Design review: a minibinder against an Actinomycetes stress-response A/B barrel protein

An aspartate in a loop stands out at this site, a negative charge that directly follows a run of hydrophobic residues. The target is a stress-response A/B barrel domain-containing protein from Actinomycetes, and the binder is a 93-residue helical minibinder. Nothing here is measured; structures and outcomes alike are computed predictions.

Target sequence: MSVLHNVLIRWAPETPAAHRDRARGIARGLAQRIVGIEWLVEGPSVSPEGLEDGFDYALSMSFTDEAARDNYLPHPAHQELVALFADGAIEKVVVYDLVA

Starting binder: SYEEKRERFKELLIKFFAEETGLSEDDAEEFLEEAGLPILMLFASSALRNMSSDEEIEEYAREFVRIYVEAMPEKLRRRIRRFRRRKRRRRRQ

Predicted complex (target, then binder):
């Protein structure tokens, strides 16, 4: 059963656009570098409801199963993305995984 | 236990970051707390649950630090240099 992995990011206000773009570039490349990602989307909210609570970036992907999701977490390509988030670039992160 | 693995991983991150940057372990810990160690630990937590040996955890921590230092070499180096200058000034004062 597929696992949907959803990550919401609130960028720290001082994080430069170039840094955000670099992180997004790595995110967009994950599906090609990591086995078991069925699809991946990322980007800003397009919700008209205005209920983002300051979260201004989402990364969502579908894994073929729980094992694929579990193998993704320590994968070096994922670690590259985490390194960019952890350099004081984000104010908050929410992760929400569900079975689809 | 999972909590023991998290503490072990945190200690290894600090140790290997000190090795990679030339900082003391105390300075490495202070730097990482400023740079986002809580965020690193949040992202690392799930992967640690699936690791059963000290060698797995150590390899994971070592690779993470190597990638972290390499991912932003110029920006990170400037931050480390600024950090060292602040510490030297405080020590002299």
């Amino acid at each position: 059963m597929s696992v949907l992995h959803n990550v919401l990011i609130r960028w720290a206000p001082e994080t430069p656009a170039a840094h955000r773009d670099r992180a997004r570039g790595i995110a967009r490349g994950l599906a090609q570098r990591i086995v078991g990602i069925e699809w991946l989307v990322e980007g800003p909210s397009v919700s008209p409801e205005g209920l983002e609570d300051g979260f201004d970036y989402a990364l969502s992907m579908s894994f073929t199963d729980e094992a694929a999701r579990d193998n993704y977490l320590p994968h070096p390509a994922h670690q590259e993305l985490v390194a960019l988030f952890a350099d004081g670039a984000i104010e908050k992160v929410v992760v929400y995984d569900l079975v689809a | 236990s999972y909590e023991e693995k998290r503490e072990r991983f945190k200690e290894l991150l600090i140790k290997f970051f000190a090795e990679e940057t030339g900082l003391s372990e105390d300075d490495a810990e202070e730097f990482l707390e400023e740079a986002g160690l809580p965020i690193l630990m949040l992202f690392a937590s799930s992967a640690l649950r699936n690791m059963s040996s000290d060698e797995e955890i150590e390899e994971y921590a070592r690779e993470f630090v190597r990638i972290y230092v390499e991912a932003m070499p110029e920006k990170l180096r400037r931050r480390i240099r600024r950090f060292r200058r602040r510490k030297r000034r405080r020590r002299r004062q």

The aspartate is target D87, which starts out in salt bridges with K75 and R79 of binder helix 4. Binder helix 2 lays I39, L40 and F43 over target V82, F85, A86, I90 and V93, while helix 3 runs along target P74, P76, Q79, E80 and A83 toward R22. Each candidate is made from the best design so far, called the parent.

Candidate 1. Y60F and M72Q are made together. Binder Y60, in helix 3, rests on target P74 and Q79, and M72, in the following loop, lies against target R22 and L84. Expected effect on affinity: essentially none, so the parent stays. F60 keeps the same partners, suggesting that the hydroxyl adds little. Q72 keeps L84 and exchanges R22 for a hydrogen bond to target D87, possibly an even trade.

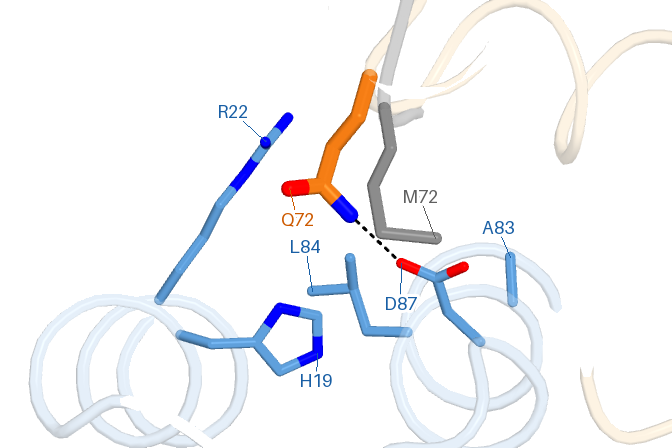
M72Q near target H19, R22, L84 and D87, with the old side chain gray, the new one orange and target residues blue. Each close-up shows one of several predicted models, with close polar atoms joined by dashes; only those that persist from model to model count as bonds in the text.

Candidate 2. A71I changes a binder helix 3 alanine whose only contact is a backbone hydrogen bond to target R22. When binding is evaluated computationally, the mutation helps greatly, and this becomes the parent. I71 keeps the bond and packs against target R22, E80 and L84. Nearby, binder F64 gains target A83, and binder Y68 gains packing and a hydrogen bond with D87. The isoleucine probably fills space that alanine leaves empty, covering the leucine and the aliphatic stems of the charged residues.

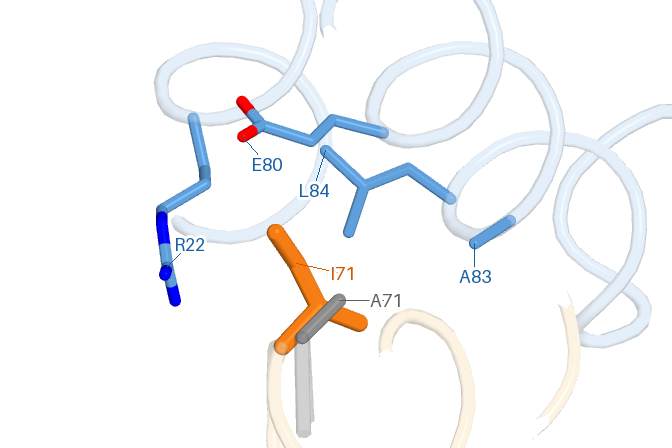
A71I with target R22, E80, A83 and L84.

Candidate 3. N50K replaces a helix 2 asparagine that only grazes target D70 in this parent. Given this mutation, the binder is predicted to bind worse, and it is not kept. K50 does form a salt bridge with D70, so the contacts do not explain the loss. An exposed ion pair may fail to repay the cost of desolvating and ordering a lysine.

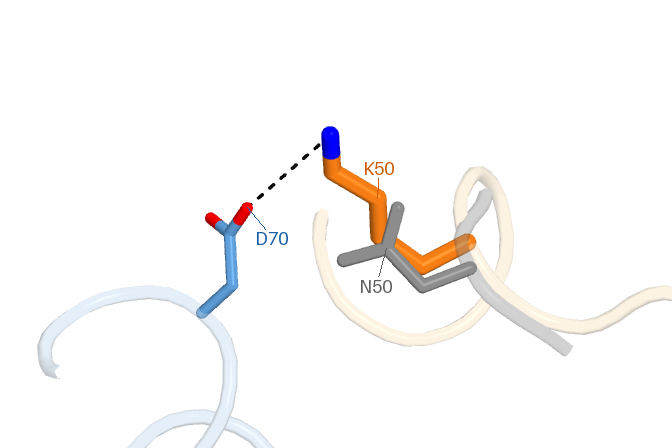
N50K beside target D70.

Candidate 4. E63D and I71L both fall in helix 3. Binder E63 lightly brushes target P76 and Q79, while I71 sits against target R22, E80 and L84. In terms of predicted binding, the pair is a step backward, and the parent stands. D63 retains only a faint contact with Q79. L71 keeps R22 and L84 but loses E80, and binder R79 loses some of its hold on target D87. Either mutation could be responsible.

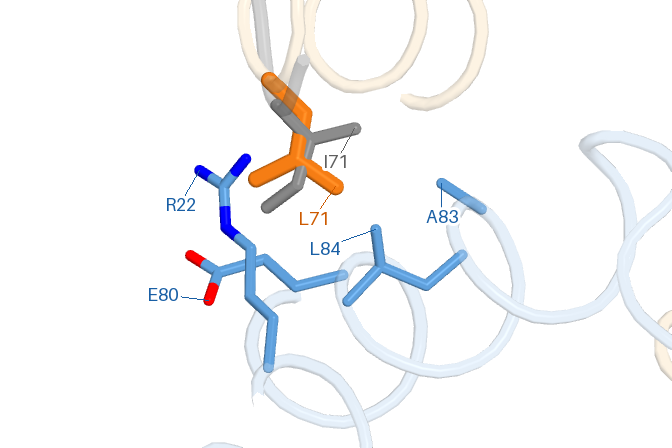
I71L among target R22, E80, A83 and L84.

Candidate 5. E63V and Y68N alter the same helix. Binder E63 is marginally in reach of target P76 and Q79, and Y68 covers target A83 and D87, hydrogen bonding to the latter. Should both be made, recognition of the target is expected to deteriorate sharply, so neither is kept. The binder can no longer be placed reliably, leaving no new contacts to read. Losing the tyrosine's reach is a plausible cause, as is the modest helix propensity of valine and asparagine, but the mutations cannot be separated.

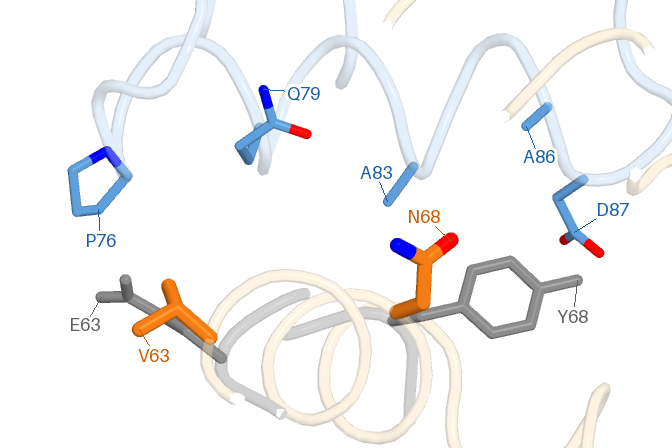
Y68N and E63V with target P76, Q79, A83, A86 and D87.

Candidate 6. I71L is made alone, replacing the isoleucine that meets target R22, E80 and L84. The takeaway: predicted binding deteriorates, and I71 stays. Leucine preserves the backbone hydrogen bond and touches E80 and L84, but no longer packs against R22. Here and in candidate 4 it misses part of what isoleucine covers. Since the two are isomers, the position of the branch seems to matter as well as hydrophobic bulk.

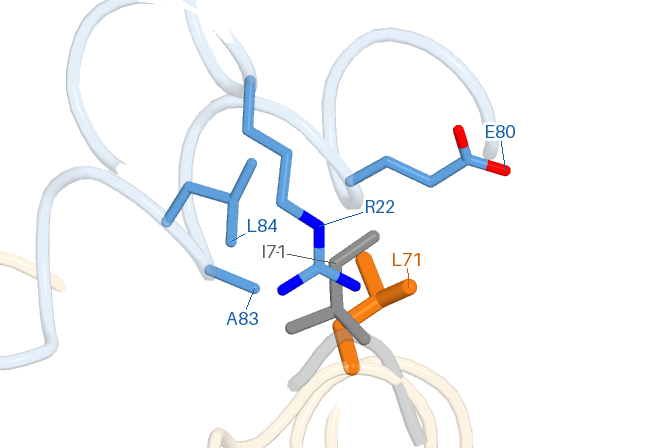
I71L with target R22, E80, A83 and L84.

Candidate 7. K75Y replaces a helix 4 lysine that hydrogen bonds to target H19 and forms a salt bridge with D87. Predicted effect on affinity: detrimental, so the parent is retained. Y75 leans on the same residues without either polar interaction, and binder Y68 adds target A86. Aromatic packing appears to be a poor substitute for a positive charge at this polar edge.

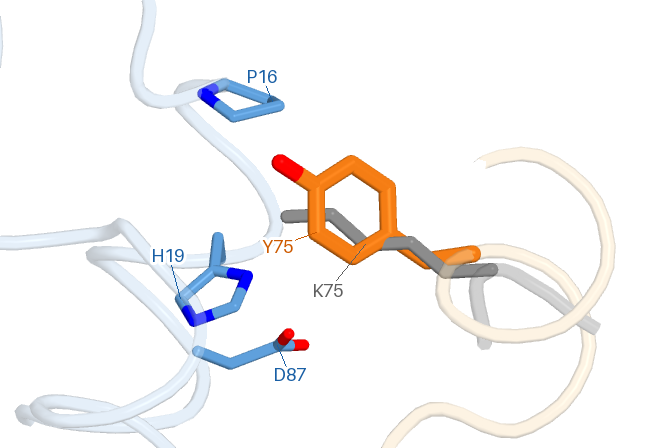
K75Y near target P16, H19 and D87.

Candidate 8. F43L is combined with I71A. Binder F43, in helix 2, contacts target V7, V82, F85 and V93, and I71 contacts target R22, E80 and L84. Evaluated in the model, the pair hurts binding and is dropped. L43 holds all but V7, while A71 has only its backbone hydrogen bond. Undoing the gain of candidate 2 could account for the result, so the effect of leucine at 43 remains unclear.

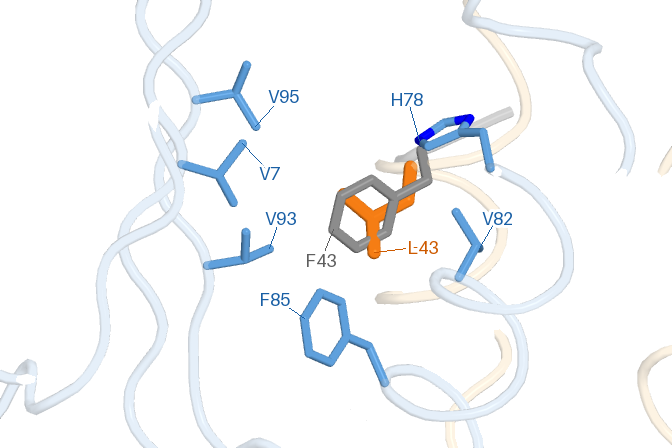
F43L among target V7, H78, V82, F85, V93 and V95.

Candidate 9. I67G and I71A shorten side chains a turn apart on helix 3. Binder I67 lies over target P76, Q79 and E80, next to the R22, E80 and L84 patch under I71. With both mutations, the binder is expected to bind far worse, and the parent stays. No dependable bound arrangement emerges. Because the starting design has a defined interface with A71, suspicion falls on G67, which removes packing and probably weakens the helix.

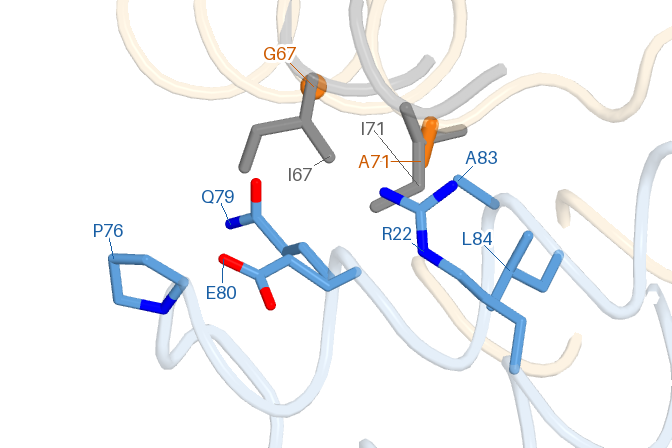
I71A and I67G, laid onto the earlier design's pose, with target R22, P76, Q79, E80, A83 and L84.

Candidate 10. R6K and L40I are made together. Binder R6, in helix 1, has no consistent target contact, and L40, in helix 2, rests on target A86. For computed binding, this is an improvement over the parent, and both mutations are carried forward. K6 also lacks a steady partner, and I40 only skims target V82 and A86. Binder E63 gains a hydrogen bond to target Q79, while binder A35 and R79 lose theirs to the backbone of G88 and D87, respectively. A small shift in seating is possible, but the contacts neither explain the gain clearly nor assign it to one mutation.

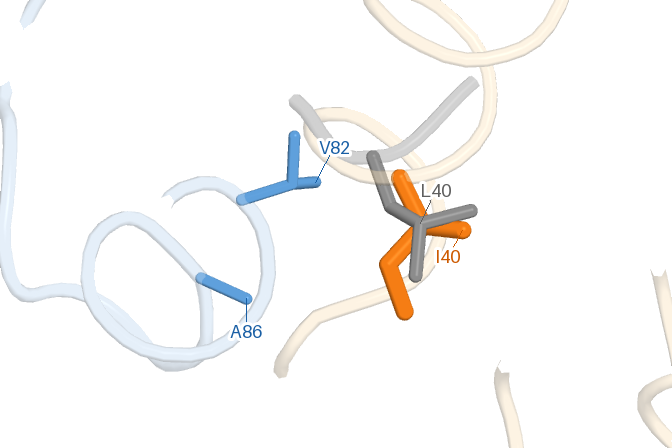
L40I beside target V82 and A86.

Candidate 11. F43T replaces the ring that sits on target V82, F85 and V93 in this parent. Should it be made, modelled recognition deteriorates, so F43 stays. T43 reaches only V82. A short, partly polar side chain probably leaves much of this hydrophobic patch uncovered.

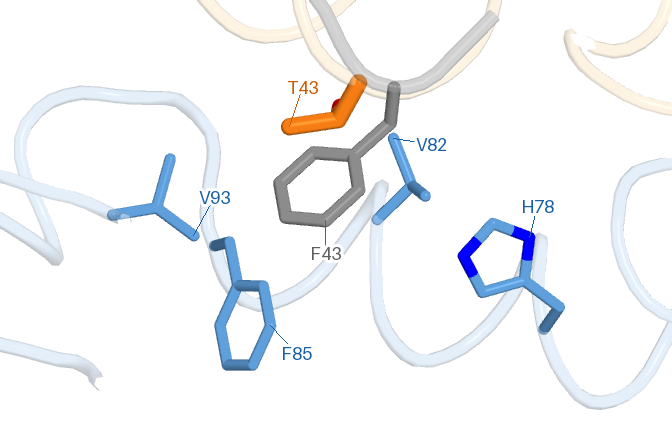
F43T with target H78, V82, F85 and V93.

Candidate 12. N50K is paired with K75R. Binder N50 now packs against target D70 and hydrogen bonds to it, while K75 makes only glancing contact with target H19. The takeaway is a large drop in predicted binding, and both are discarded. K50 again forms a salt bridge with D70, and R75 bonds to the backbone of target D87. Other contacts with D87 appear, but binder E63 loses its bond to Q79, I71 its packing on R22, and M72 its contact with H19. The drop exceeds that for N50K alone, which may implicate R75, although the parents differ.

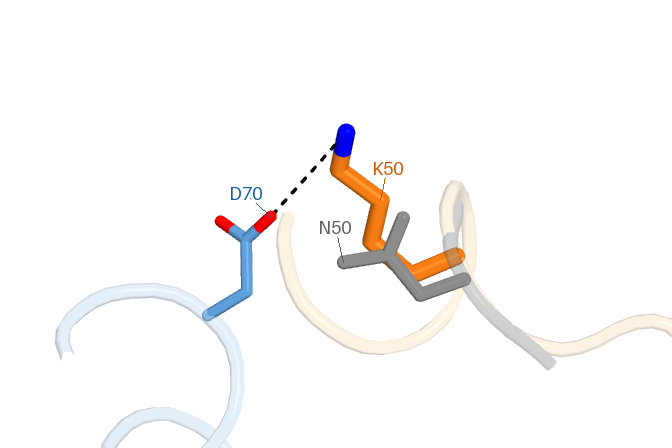
N50K next to target D70.

Candidate 13. I71A is made alone, trimming the side chain that spans target R22, E80 and L84. Expected effect on affinity: detrimental, and the parent is unchanged. The backbone hydrogen bond to R22 survives, but the packing disappears, and binder E63 loses its bond to target Q79. This mirrors candidate 2 in a different parent and supports side-chain burial as the value of I71.

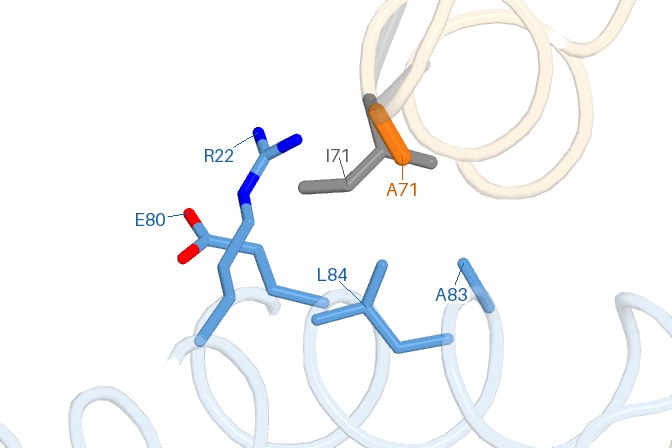
I71A with target R22, E80, A83 and L84.

Candidate 14. M72G removes the binder loop side chain that touches target H19 and L84. In the computed evaluation it neither helps nor hurts binding, and the parent stays. G72 has no lasting contact and I71 loses its packing on target R22, while binder A35 gains a backbone hydrogen bond with target D87. Taken with candidate 1, this suggests that the methionine contributes little despite lying in the interface.

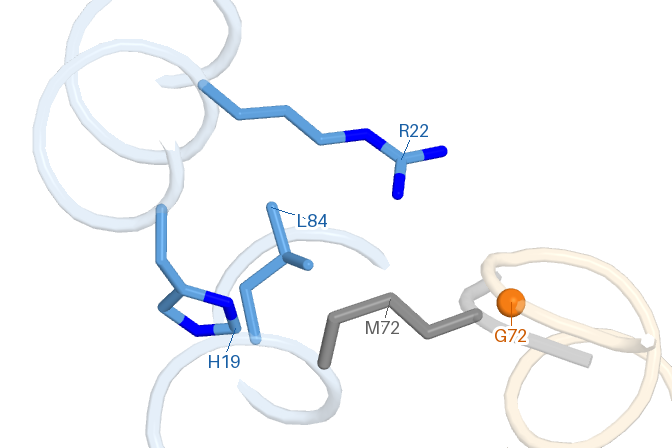
M72G near target H19, R22 and L84.

Candidate 15. A35N changes a helix 2 residue at the fringe of target D87 and G88. Given asparagine here, the binder is predicted to bind much as before, and the mutation is not adopted. N35 just reaches target A86. Binder R79 regains its bond to the D87 backbone as E63 loses its bond to target Q79. Position 35 seems too peripheral for this swap to matter.

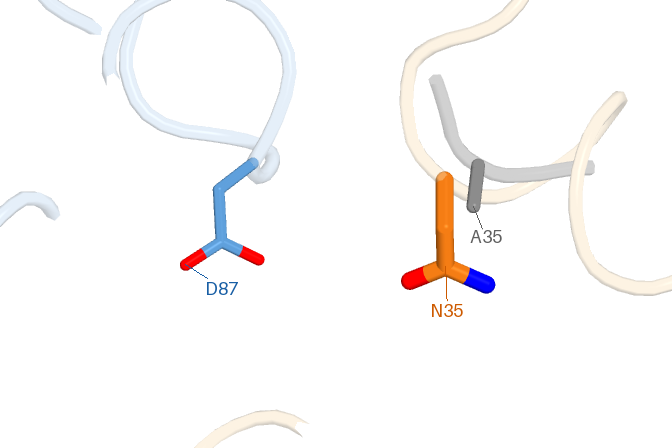
A35N beside target D87.

Candidate 16. N50K is combined with Y60F. Binder N50 hydrogen bonds to target D70, and Y60 lies on target P74 and Q79. In predicted binding, this is a step back from the parent, which stays. F60 preserves the ring contacts, K50 forms its salt bridge, and binder E63 loses its bond to Q79. Lysine is the likelier cause, since it is unfavorable alone and Y60F belongs to a neutral pair in candidate 1.

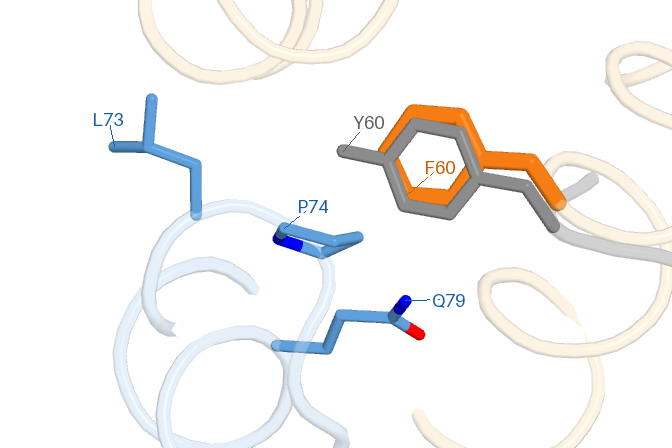
Y60F with target L73, P74 and Q79.

Candidate 17. E19R reverses a charge on binder helix 1, at a position with no regular target partner. Should it be made, recognition is expected to continue about unaltered, so it is not carried forward. Binder R19 finds no partner either, which probably explains the indifference. Binder A35 gains a backbone hydrogen bond with target D87, to no evident benefit.

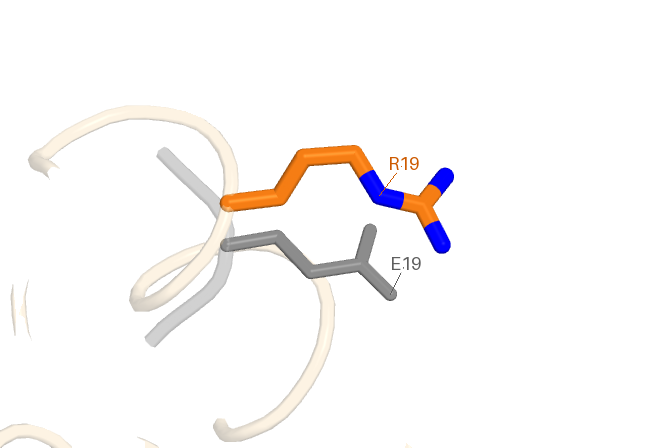
E19R, with no target residue close enough to be drawn.

Candidate 18. Y2L changes another helix 1 residue without a stable target contact. The takeaway: modelled binding holds steady, and the parent stays. L2 likewise does not engage the target. Binder N50 loses its hydrogen bond to target D70, which suggests that this bond alone is not decisive.

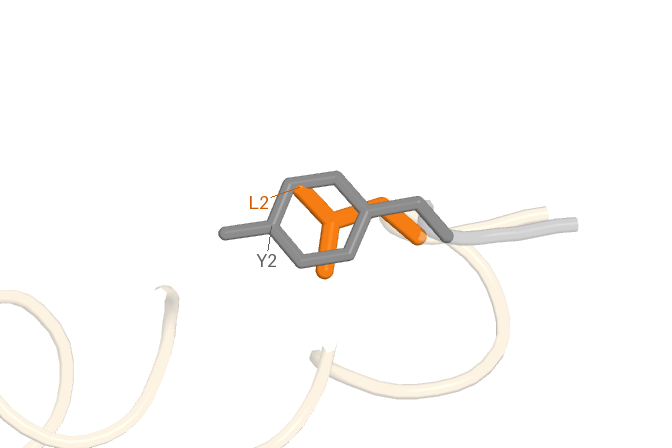
Y2L, with no target residue near enough to show.

The best design is candidate 10, carrying R6K, L40I and A71I. It is predicted to bind far better than the starting design, and its interface is modelled with confidence.

Final binder: SYEEKKERFKELLIKFFAEETGLSEDDAEEFLEEAGLPIIMLFASSALRNMSSDEEIEEYAREFVRIYVEIMPEKLRRRIRRFRRRKRRRRRQ

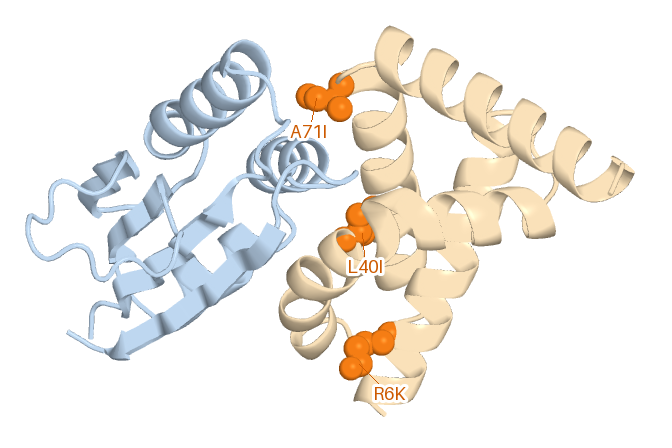
The final complex, with the target pale blue, the binder pale orange and side chains that differ from the start as orange spheres.

The predictions favor well-fitted hydrophobic side chains on binder helices 2 and 3. The clearest preference is isoleucine at 71, against target R22, E80 and L84, where both alanine and leucine fare worse. Binder position 43 favors a large nonpolar group such as phenylalanine over target V82, F85 and V93. Binder I67, on target P76, Q79 and E80, and Y68, on A83 and D87, look worth preserving, though that evidence comes from paired mutations, as does the case for K6 and I40. Binder I39, A47 and F64 also pack in the interface but are untested.

At the polar edges, the predictions favor binder N50 opposite target D70, and K75 near target H19 and D87, with the untested R79 supplying the final salt bridge to D87. Binder positions 2, 19, 35 and 72 tolerate the changes tried, and either aromatic ring seems to serve at 60. The predictions argue against shrinking the central packing residues, putting weak helix formers such as glycine in helix 3, and placing lysine at 50, however attractive its salt bridge looks.